# Shaping a minibinder against the endoribonuclease YbeY

A helical tyrosine flanked by a lysine and an arginine is the landmark of this site on YbeY from Candidatus Liptonbacteria, offering both a ring to lean against and a hydroxyl for hydrogen bonds. All structures and binding outcomes here are computed estimates, and none has been measured.

Target: MVKIYSLEKKFVKFEKEAKKVVKDILDFLLVEKADLEVFFVSDQEIKKINWKYRKKEKPTNILSFSPPHDFPEHYLKENIGEVYLAPDFILKEGGSIKKLLAHGILHLLGFDHKKKEEAKKMEKKEEEIVVALGF

Starting 73-residue minibinder: SEDEEDEAAFEAAIKDPNISTRIKMLIVKVQKEREEDPDDEEINAAYKDLVKAVKSGNLDRPEARLDAMKPTN

The two are predicted to dock like this:
Amino acid sequence: MVKIYSLEKKFVKFEKEAKKVVKDILDFLLVEKADLEVFFVSDQEIKKINWKYRKKEKPTNILSFSPPHDFPEHYLKENIGEVYLAPDFILKEGGSIKKLLAHGILHLLGFDHKKKEEAKKMEKKEEEIVVALGF
Amino acid sequence: SEDEEDEAAFEAAIKDPNISTRIKMLIVKVQKEREEDPDDEEINAAYKDLVKAVKSGNLDRPEARLDAMKPTN
Repeated sequence: MVKIYSLEKKFVKFEKEAKKVVKDILDFLLVEKADLEVFFVSDQEIKKINWKYRKKEKPTNILSFSPPHDFPEHYLKENIGEVYLAPDFILKEGGSIKKLLAHGILHLLGFDHKKKEEAKKMEKKEEEIVVALGF
Repeated sequence: SEDEEDEAAFEAAIKDPNISTRIKMLIVKVQKEREEDPDDEEINAAYKDLVKAVKSGNLDRPEARLDAMKPTN
């Protein structure tokens, strides 16, 4: 189940398309059961999250949070986590909410880009999603 | 009414710069869930617990629950 919440009324216009995009991404990835929450927040609010958890006093486009790693049936786990997006910051920087949703979902599914090999696998998967869904 | 006072406290908290963003989103979530399923006992209990925490100014417990989730990037 995909649920989307907006902190401000001006972001509600993004919810319907974002919900469809997330469902399409999960379907492409063959993820049959995933509970995921998406939160649209302002630049100032995402800056507060970025400071609290990453000690960076600046806005960012996306932040994601996953359940603890000790889940026994992780690939059957329904709740895969939360994604926070700052639509105003994303669009001002020329970014794509759709592409960032793909990036965030891959993180919640365990993809990583800390090492070169992992980054290449994640980047390839992101490109496959973008091409397949026409982002 | 009590419901009106609870909602006013939530709306004030959403606008308060000293309240963490993730608490604000939890408020939005419980407001929407209660509106969609007003007879659900678990949703109503979560709503009332959060109202109490907001009104008292002691958000330590809900903050600790949110902090248990790990950032992924």

Each round swaps residues in the binder and is compared with the reference, meaning the best design so far.

## Round 1: K24E, K29L, N73E

On binder helix 2, K24 and K29 form salt bridges with target E45 and E37, while terminal N73 contacts target R54 and H107. If these swaps are made, the binder is predicted to bind far worse.

E73 gains a salt bridge to target R54, but both helix bridges vanish and the pose shifts. Placing E24 near acidic target E45 plausibly contributes.

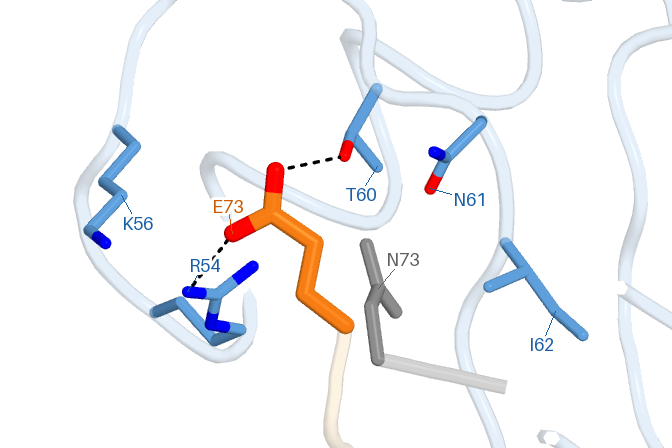
N73E near target R54, K56 and T60, with the old binder laid onto the new pose (old side chain gray, new orange, target residues blue). In every panel, a dashed line is a polar contact in that particular model; the discussion ignores those that don't recur across predictions.

## Round 2: M25W, E33M, T72N

Binder M25 lies across target Y5, L7, F39, V41 and Y84, E33 pairs with target K3, and T72 hydrogen-bonds to target S64. The variant is thought to be far less able to bind.

No reliable complex emerges. Tryptophan may be too bulky for that patch, though the other swaps could share the blame.

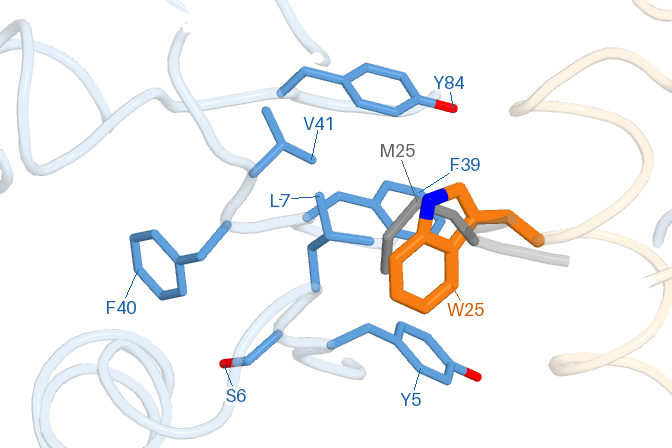
M25W among target Y5, L7, F39, V41 and Y84.

## Round 3: I19V, E63L

Binder I19 hydrogen-bonds through its backbone to target K48, and E63 on helix 4 pairs with target K52. Basically, these swaps push predicted binding downward.

V19 keeps the backbone bond, while L63 only grazes target K52. The lost charge pair is the likelier cause.

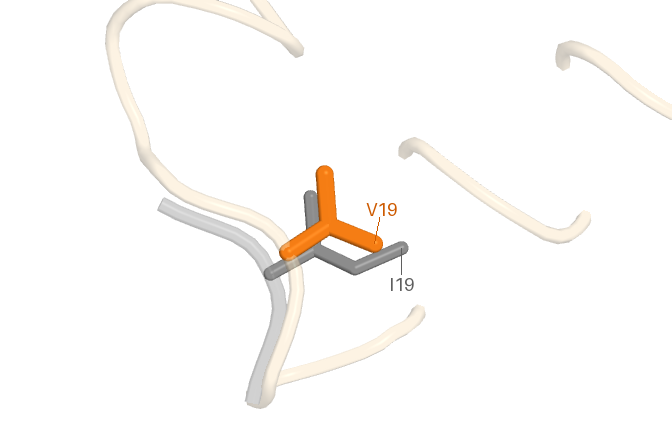
I19V, with no target residue near enough to be drawn.

## Round 4: I19T, T21P, K24F

Binder I19 holds target K48 from a loop, while T21 hydrogen-bonds to target E45 and K24 pairs with the same acid. Note that these swaps are expected to weaken the complex greatly.

The binder's placement becomes uncertain. Proline lacks threonine's hydroxyl and phenylalanine has no charge, so both polar links to target E45 are probably lost.

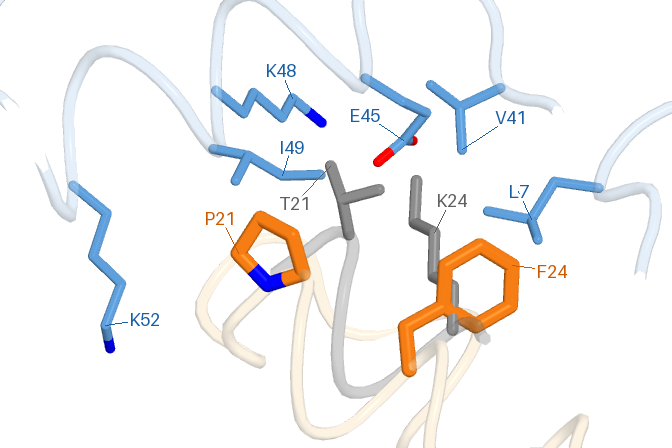
T21P and K24F near target L7, E45, K48 and I49.

## Round 5: T21R, D67W, K70V

Binder T21 sits against target E45 and I49, D67 links target K52 and Y53, and K70 pairs backbones with target S66. Versus the reference, this variant is predicted to be much the weaker binder.

There is no trustworthy pose to inspect. Two short polar side chains become large ones, which may crowd the target helix.

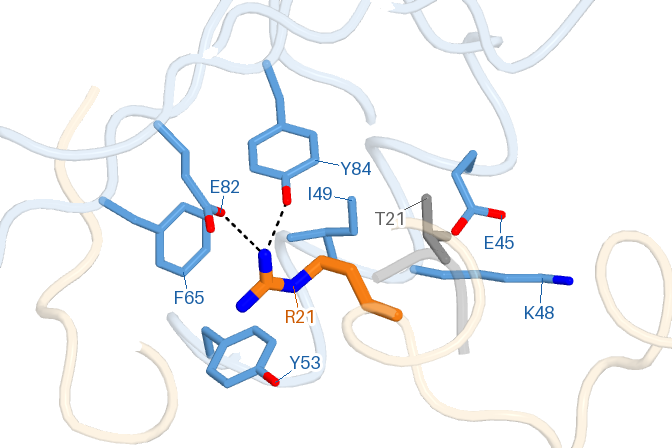
T21R near target E45, K48, I49 and Y53.

## Round 6: E33L, K70T

Binder E33 forms a salt bridge with target K3, and K70, in the tail, meets target S66 through its backbone. With these swaps made, the binder is expected to bind worse.

T70 keeps the backbone bond, but L33 merely brushes target K3 and Y5. Binder T72 also loses contacts with target S64 and F65, so either the missing bridge or a disturbed tail could be responsible.

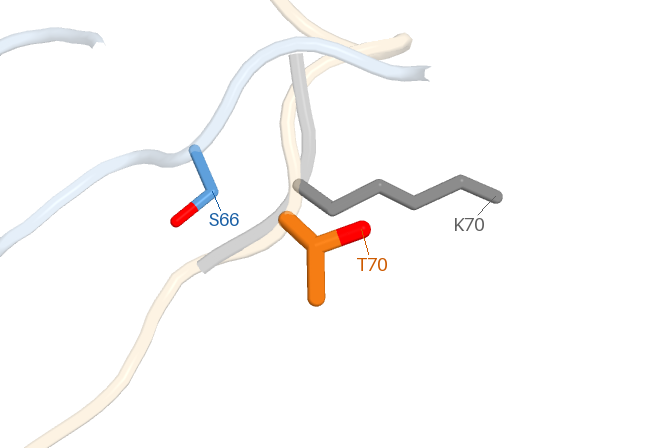
K70T beside target S66.

## Round 7: M25L, K29W, E63D

Binder M25 covers the hydrophobic patch around target F39, while K29 and E63 pair with target E37 and K52. Modelling suggests a variant far less able to bind.

It finds no convincing position. Branching at 25, bulk without charge at 29 and shorter reach at 63 are all possible causes.

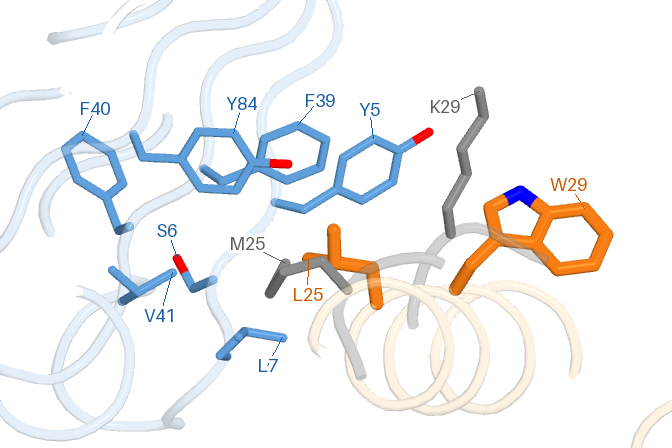
M25L and K29W with target Y5, L7, F39, V41 and Y84.

## Round 8: P17M, R22K, K24W

Binder P17 bonds through its backbone to target K48, and K24 pairs with target E45. R22 nestles against target I49 and F65, hydrogen-bonds to target Y53 and Y84, and pairs with target E82. Basically, the swaps send computed binding sharply downward.

The complex is too uncertain to read. Lysine keeps the charge at 22 but lacks arginine's flat group of hydrogen-bond donors, which may matter alongside the charge lost at 24.

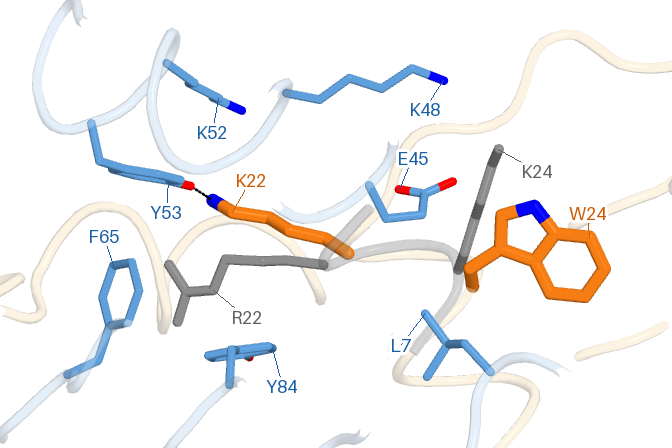
R22K and K24W near target E45, Y53, F65 and Y84.

## Round 9: A68Q, P71L

Binder A68 on helix 4 skims target P68, and P71 in the tail rests on target F65. Note that this pair is expected to strengthen the complex, so it replaces the starting design as the reference.

L71 reaches target Y53, R54 and L63 as well as F65, whereas Q68 makes only glancing contacts. Leucine filling a largely hydrophobic pocket is the likelier explanation, although neither swap is tested alone and the tail gives up some hydrogen bonds.

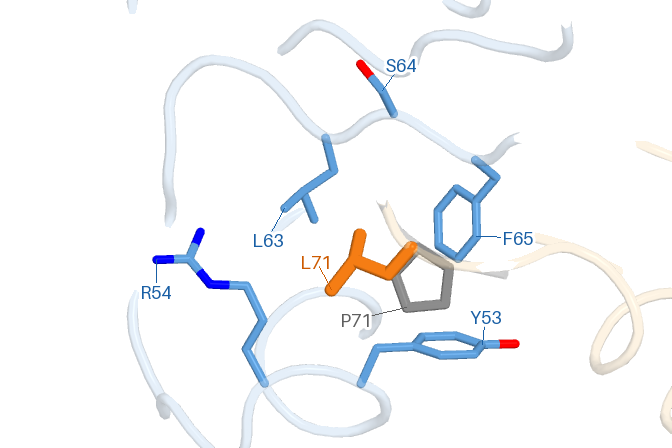
P71L among target Y53, R54, L63 and F65.

## Round 10: R22F, K29Y

Binder R22 ties together target Y53, E82 and Y84, and K29 contacts target Y5 and E37. Against the reference, the variant is modelled as a far weaker binder.

No dependable pose results. Rings might seem suited to these aromatic neighbors, but neither can form a salt bridge, which probably hurts.

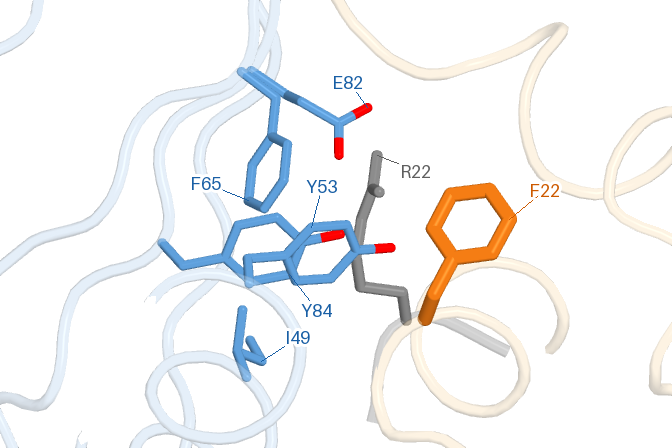
R22F near target Y53, F65, E82 and Y84, with the variant laid onto the earlier design's pose.

## Round 11: E63Y, M69L

Binder E63 pairs with target K52, and M69 in the tail lies along target F65, S66, P67 and E82. If both are swapped, predicted binding is far worse.

L69 keeps those neighbors, but Y63 finds no lasting partner, and binder R22 loses hold of target Y53. As in round 3, removing the acid at 63 looks costly.

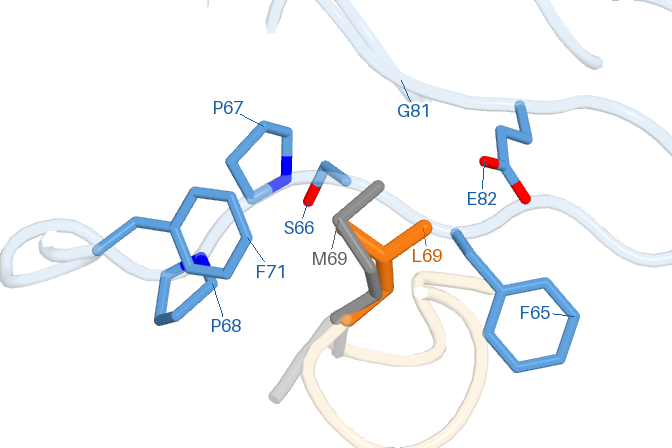
M69L beside target F65, S66, P67 and E82.

## Round 12: R22Y, E42I

Binder R22 occupies the pocket by target Y53 and E82, while E42 on helix 3 has no regular target partner. This variant is thought to leave the binder much less able to bind.

Neither new residue holds a contact, and binder M25 slips off target Y5 and V41. The missing arginine network is the probable cause.

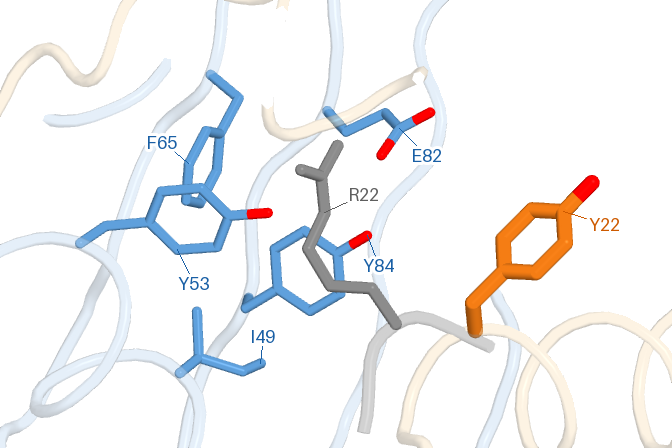
R22Y with target I49, Y53, F65, E82 and Y84.

## Round 13: M25A, K32R, E33L

In the reference, binder M25 spans the patch around target F39, K32 leans on target Y5, and E33 sits near the like charge of target E37. Basically, these swaps push predicted binding upward, and all three are carried forward.

A25 still touches target F39 and Y84. R32 adds a salt bridge to target E15 and a hydrogen bond to the backbone of target I4. L33 makes little contact, and binder E36 now pairs with target K3.

Arginine's reach, reduced crowding and relief of repulsion may each help. E33L also appeared in the losing round 6, so it cannot be assumed helpful by itself.

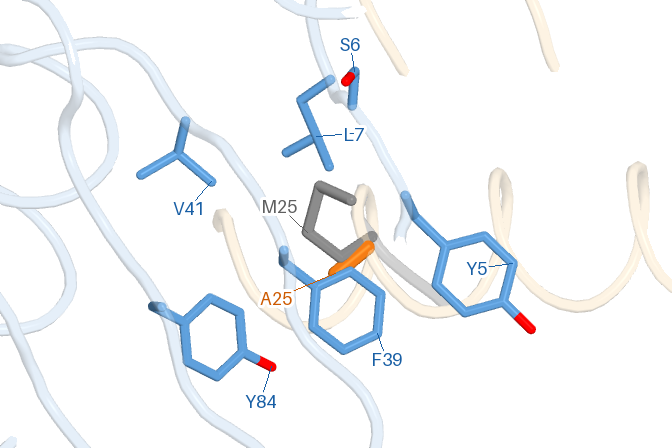
M25A facing target Y5, L7, F39, V41 and Y84.

## Round 14: Q31M, T72V

Binder Q31 on helix 2 has no persistent target contact, and T72 hydrogen-bonds to the backbone of target S64. Note that the swaps are expected to strengthen the complex, and both join the reference.

V72 keeps the backbone pairing and settles against target S64, S66 and H107, while M31 stays unengaged. Trading a hydroxyl for a methyl probably suits this spot, though an indirect effect of M31 remains possible.

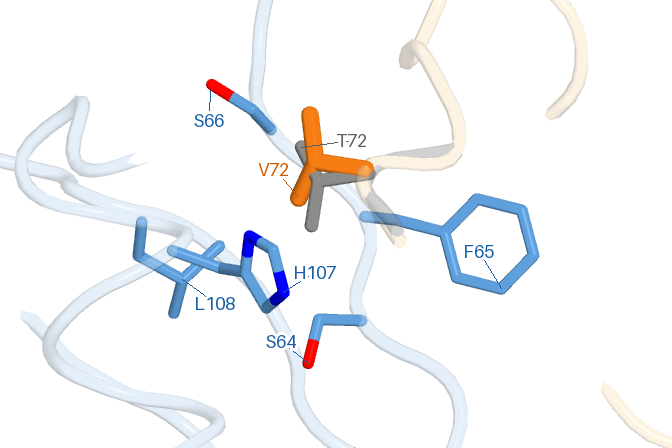
T72V near target S64, S66, H107 and L108.

## Round 15: I19Y, A25L, E42R

Binder I19 bonds to target K48, A25 touches target F39 and Y84, and E42 has no stable partner. Versus the reference, this is predicted to be a much weaker binder.

Y19 keeps its backbone bond, R42 stays free, and L25 adds target L7 and V41. However, binder P17, K24 and V28 lose contacts, suggesting that leucine may nudge the helix out of place.

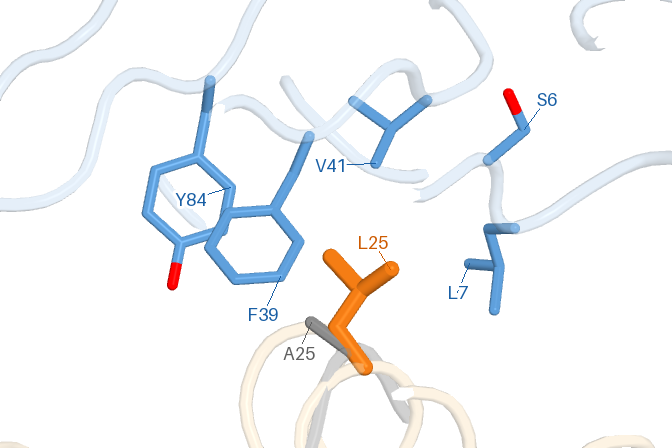
A25L among target L7, F39, V41 and Y84.

## Round 16: I19M, D67R, Q68H

Binder I19 bonds to target K48, D67 links target K52 and Y53, and Q68 now rests on target F71. If these swaps are made, binding is expected to be far worse.

The model cannot place the binder with confidence. Reversing the charge at 67, beside positive target K52, is the leading suspect.

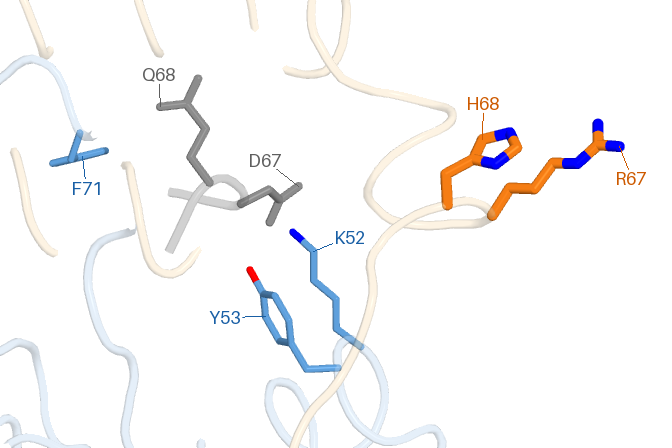
Q68H and D67R near target K52, Y53 and F71, with the variant laid onto the earlier design's pose.

## Round 17: R22V, L71T

Binder R22 and L71 fill neighboring pockets, both touching target Y53 and F65. The variant is computed to be far less able to bind.

V22 hardly reaches target Y53, and T71 retains only target R54. Both side chains seem too short to do their predecessors' work.

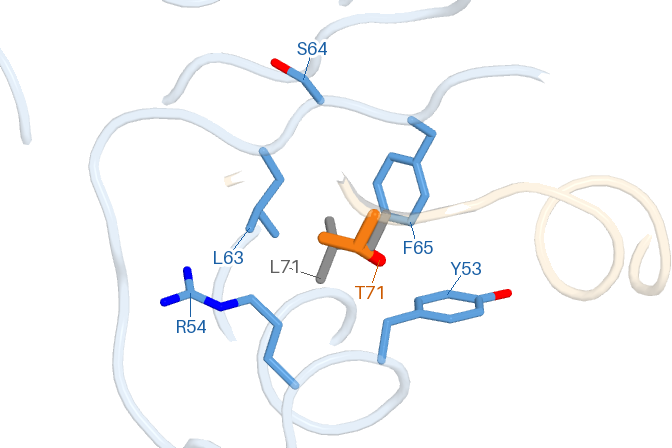
L71T with target Y53, R54, L63 and F65.

## Round 18: I14V, E42D, L71I

Binder I14 on helix 1 grazes target L7, E42 is unengaged, and L71 sits among target Y53, R54, L63 and F65. Basically, predicted binding goes almost nowhere, and the reference stays.

I71 keeps the same partners, while V14 and D42 have no lasting ones. The pocket apparently accepts either leucine or isoleucine.

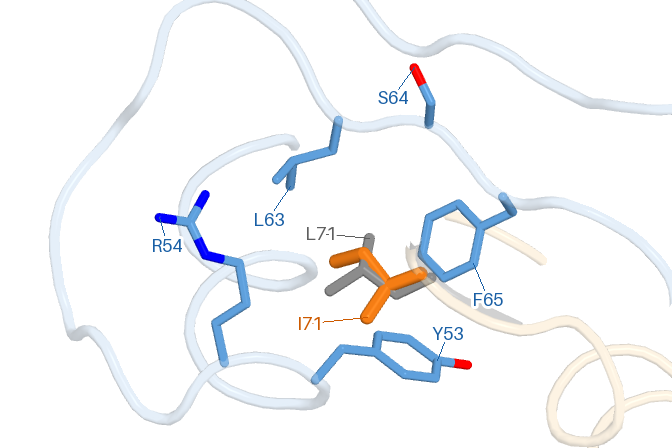
L71I among target Y53, R54, L63 and F65.

## Round 19: K24P, D67N

Binder K24 pairs with target E45, while D67 pairs with target K52 and hydrogen-bonds to target Y53. Note that these swaps are expected to weaken the complex severely.

N67 keeps the hydrogen bond, but both salt bridges go, as do the loop's backbone bonds to target K48. Proline may also distort helix 2.

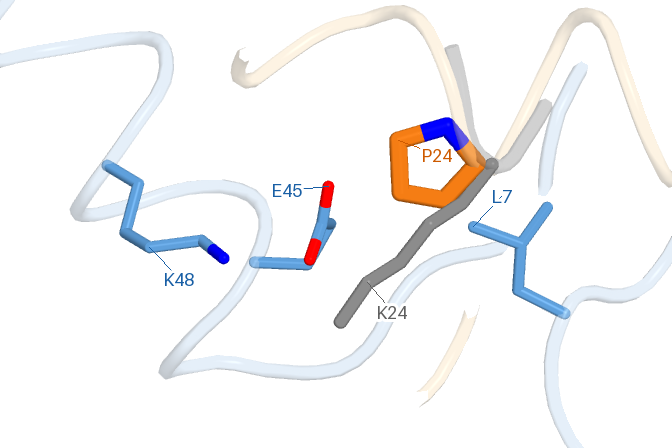
K24P near target L7, E45 and K48.

## What this target wants from a binder

The best design overall comes from round 14. It carries M25A, Q31M, K32R, E33L, A68Q, P71L and T72V, and is predicted to bind far better than the start.

Final sequence: SEDEEDEAAFEAAIKDPNISTRIKALIVKVMRLREEDPDDEEINAAYKDLVKAVKSGNLDRPEARLDQMKLVN

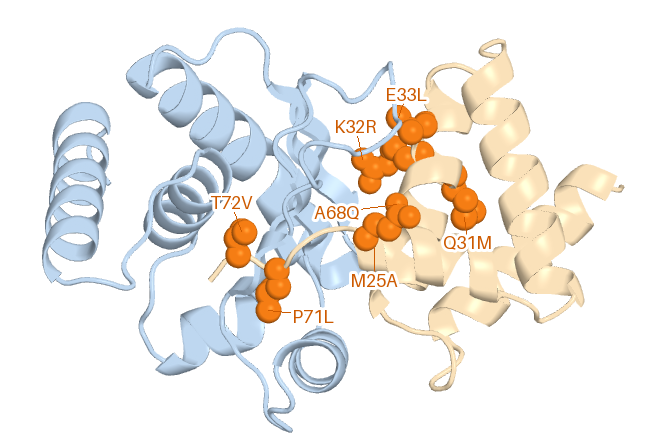
The whole final complex, with the target pale blue, the binder pale orange and side chains that differ from the start as orange spheres.

The predictions favor a binder that surrounds target Y53. Arginine at 22 combines packing, hydrogen bonds and a salt bridge to target E82, aspartate at 67 links target K52 and Y53, and leucine or isoleucine at 71 fills the adjacent pocket.

Around that core, they favor matched charges: binder K24, K29, R32, E36 and E63 face target E45, E37, E15, K3 and K52, respectively. Binder T21 supplies a compact hydrogen-bond partner for target E45, and alanine suffices at 25. In the tail, positions 70 and 72 pair backbones with target S66 and S64, supported by nonpolar side chains at 69 and 72.

The predictions disfavor replacing binder R22, removing the charges at 24, 29, 63 or 67, putting leucine or tryptophan at 25, and introducing proline at 21 or 24. Because every round combines swaps, these preferences are inferences, firmest where several rounds agree.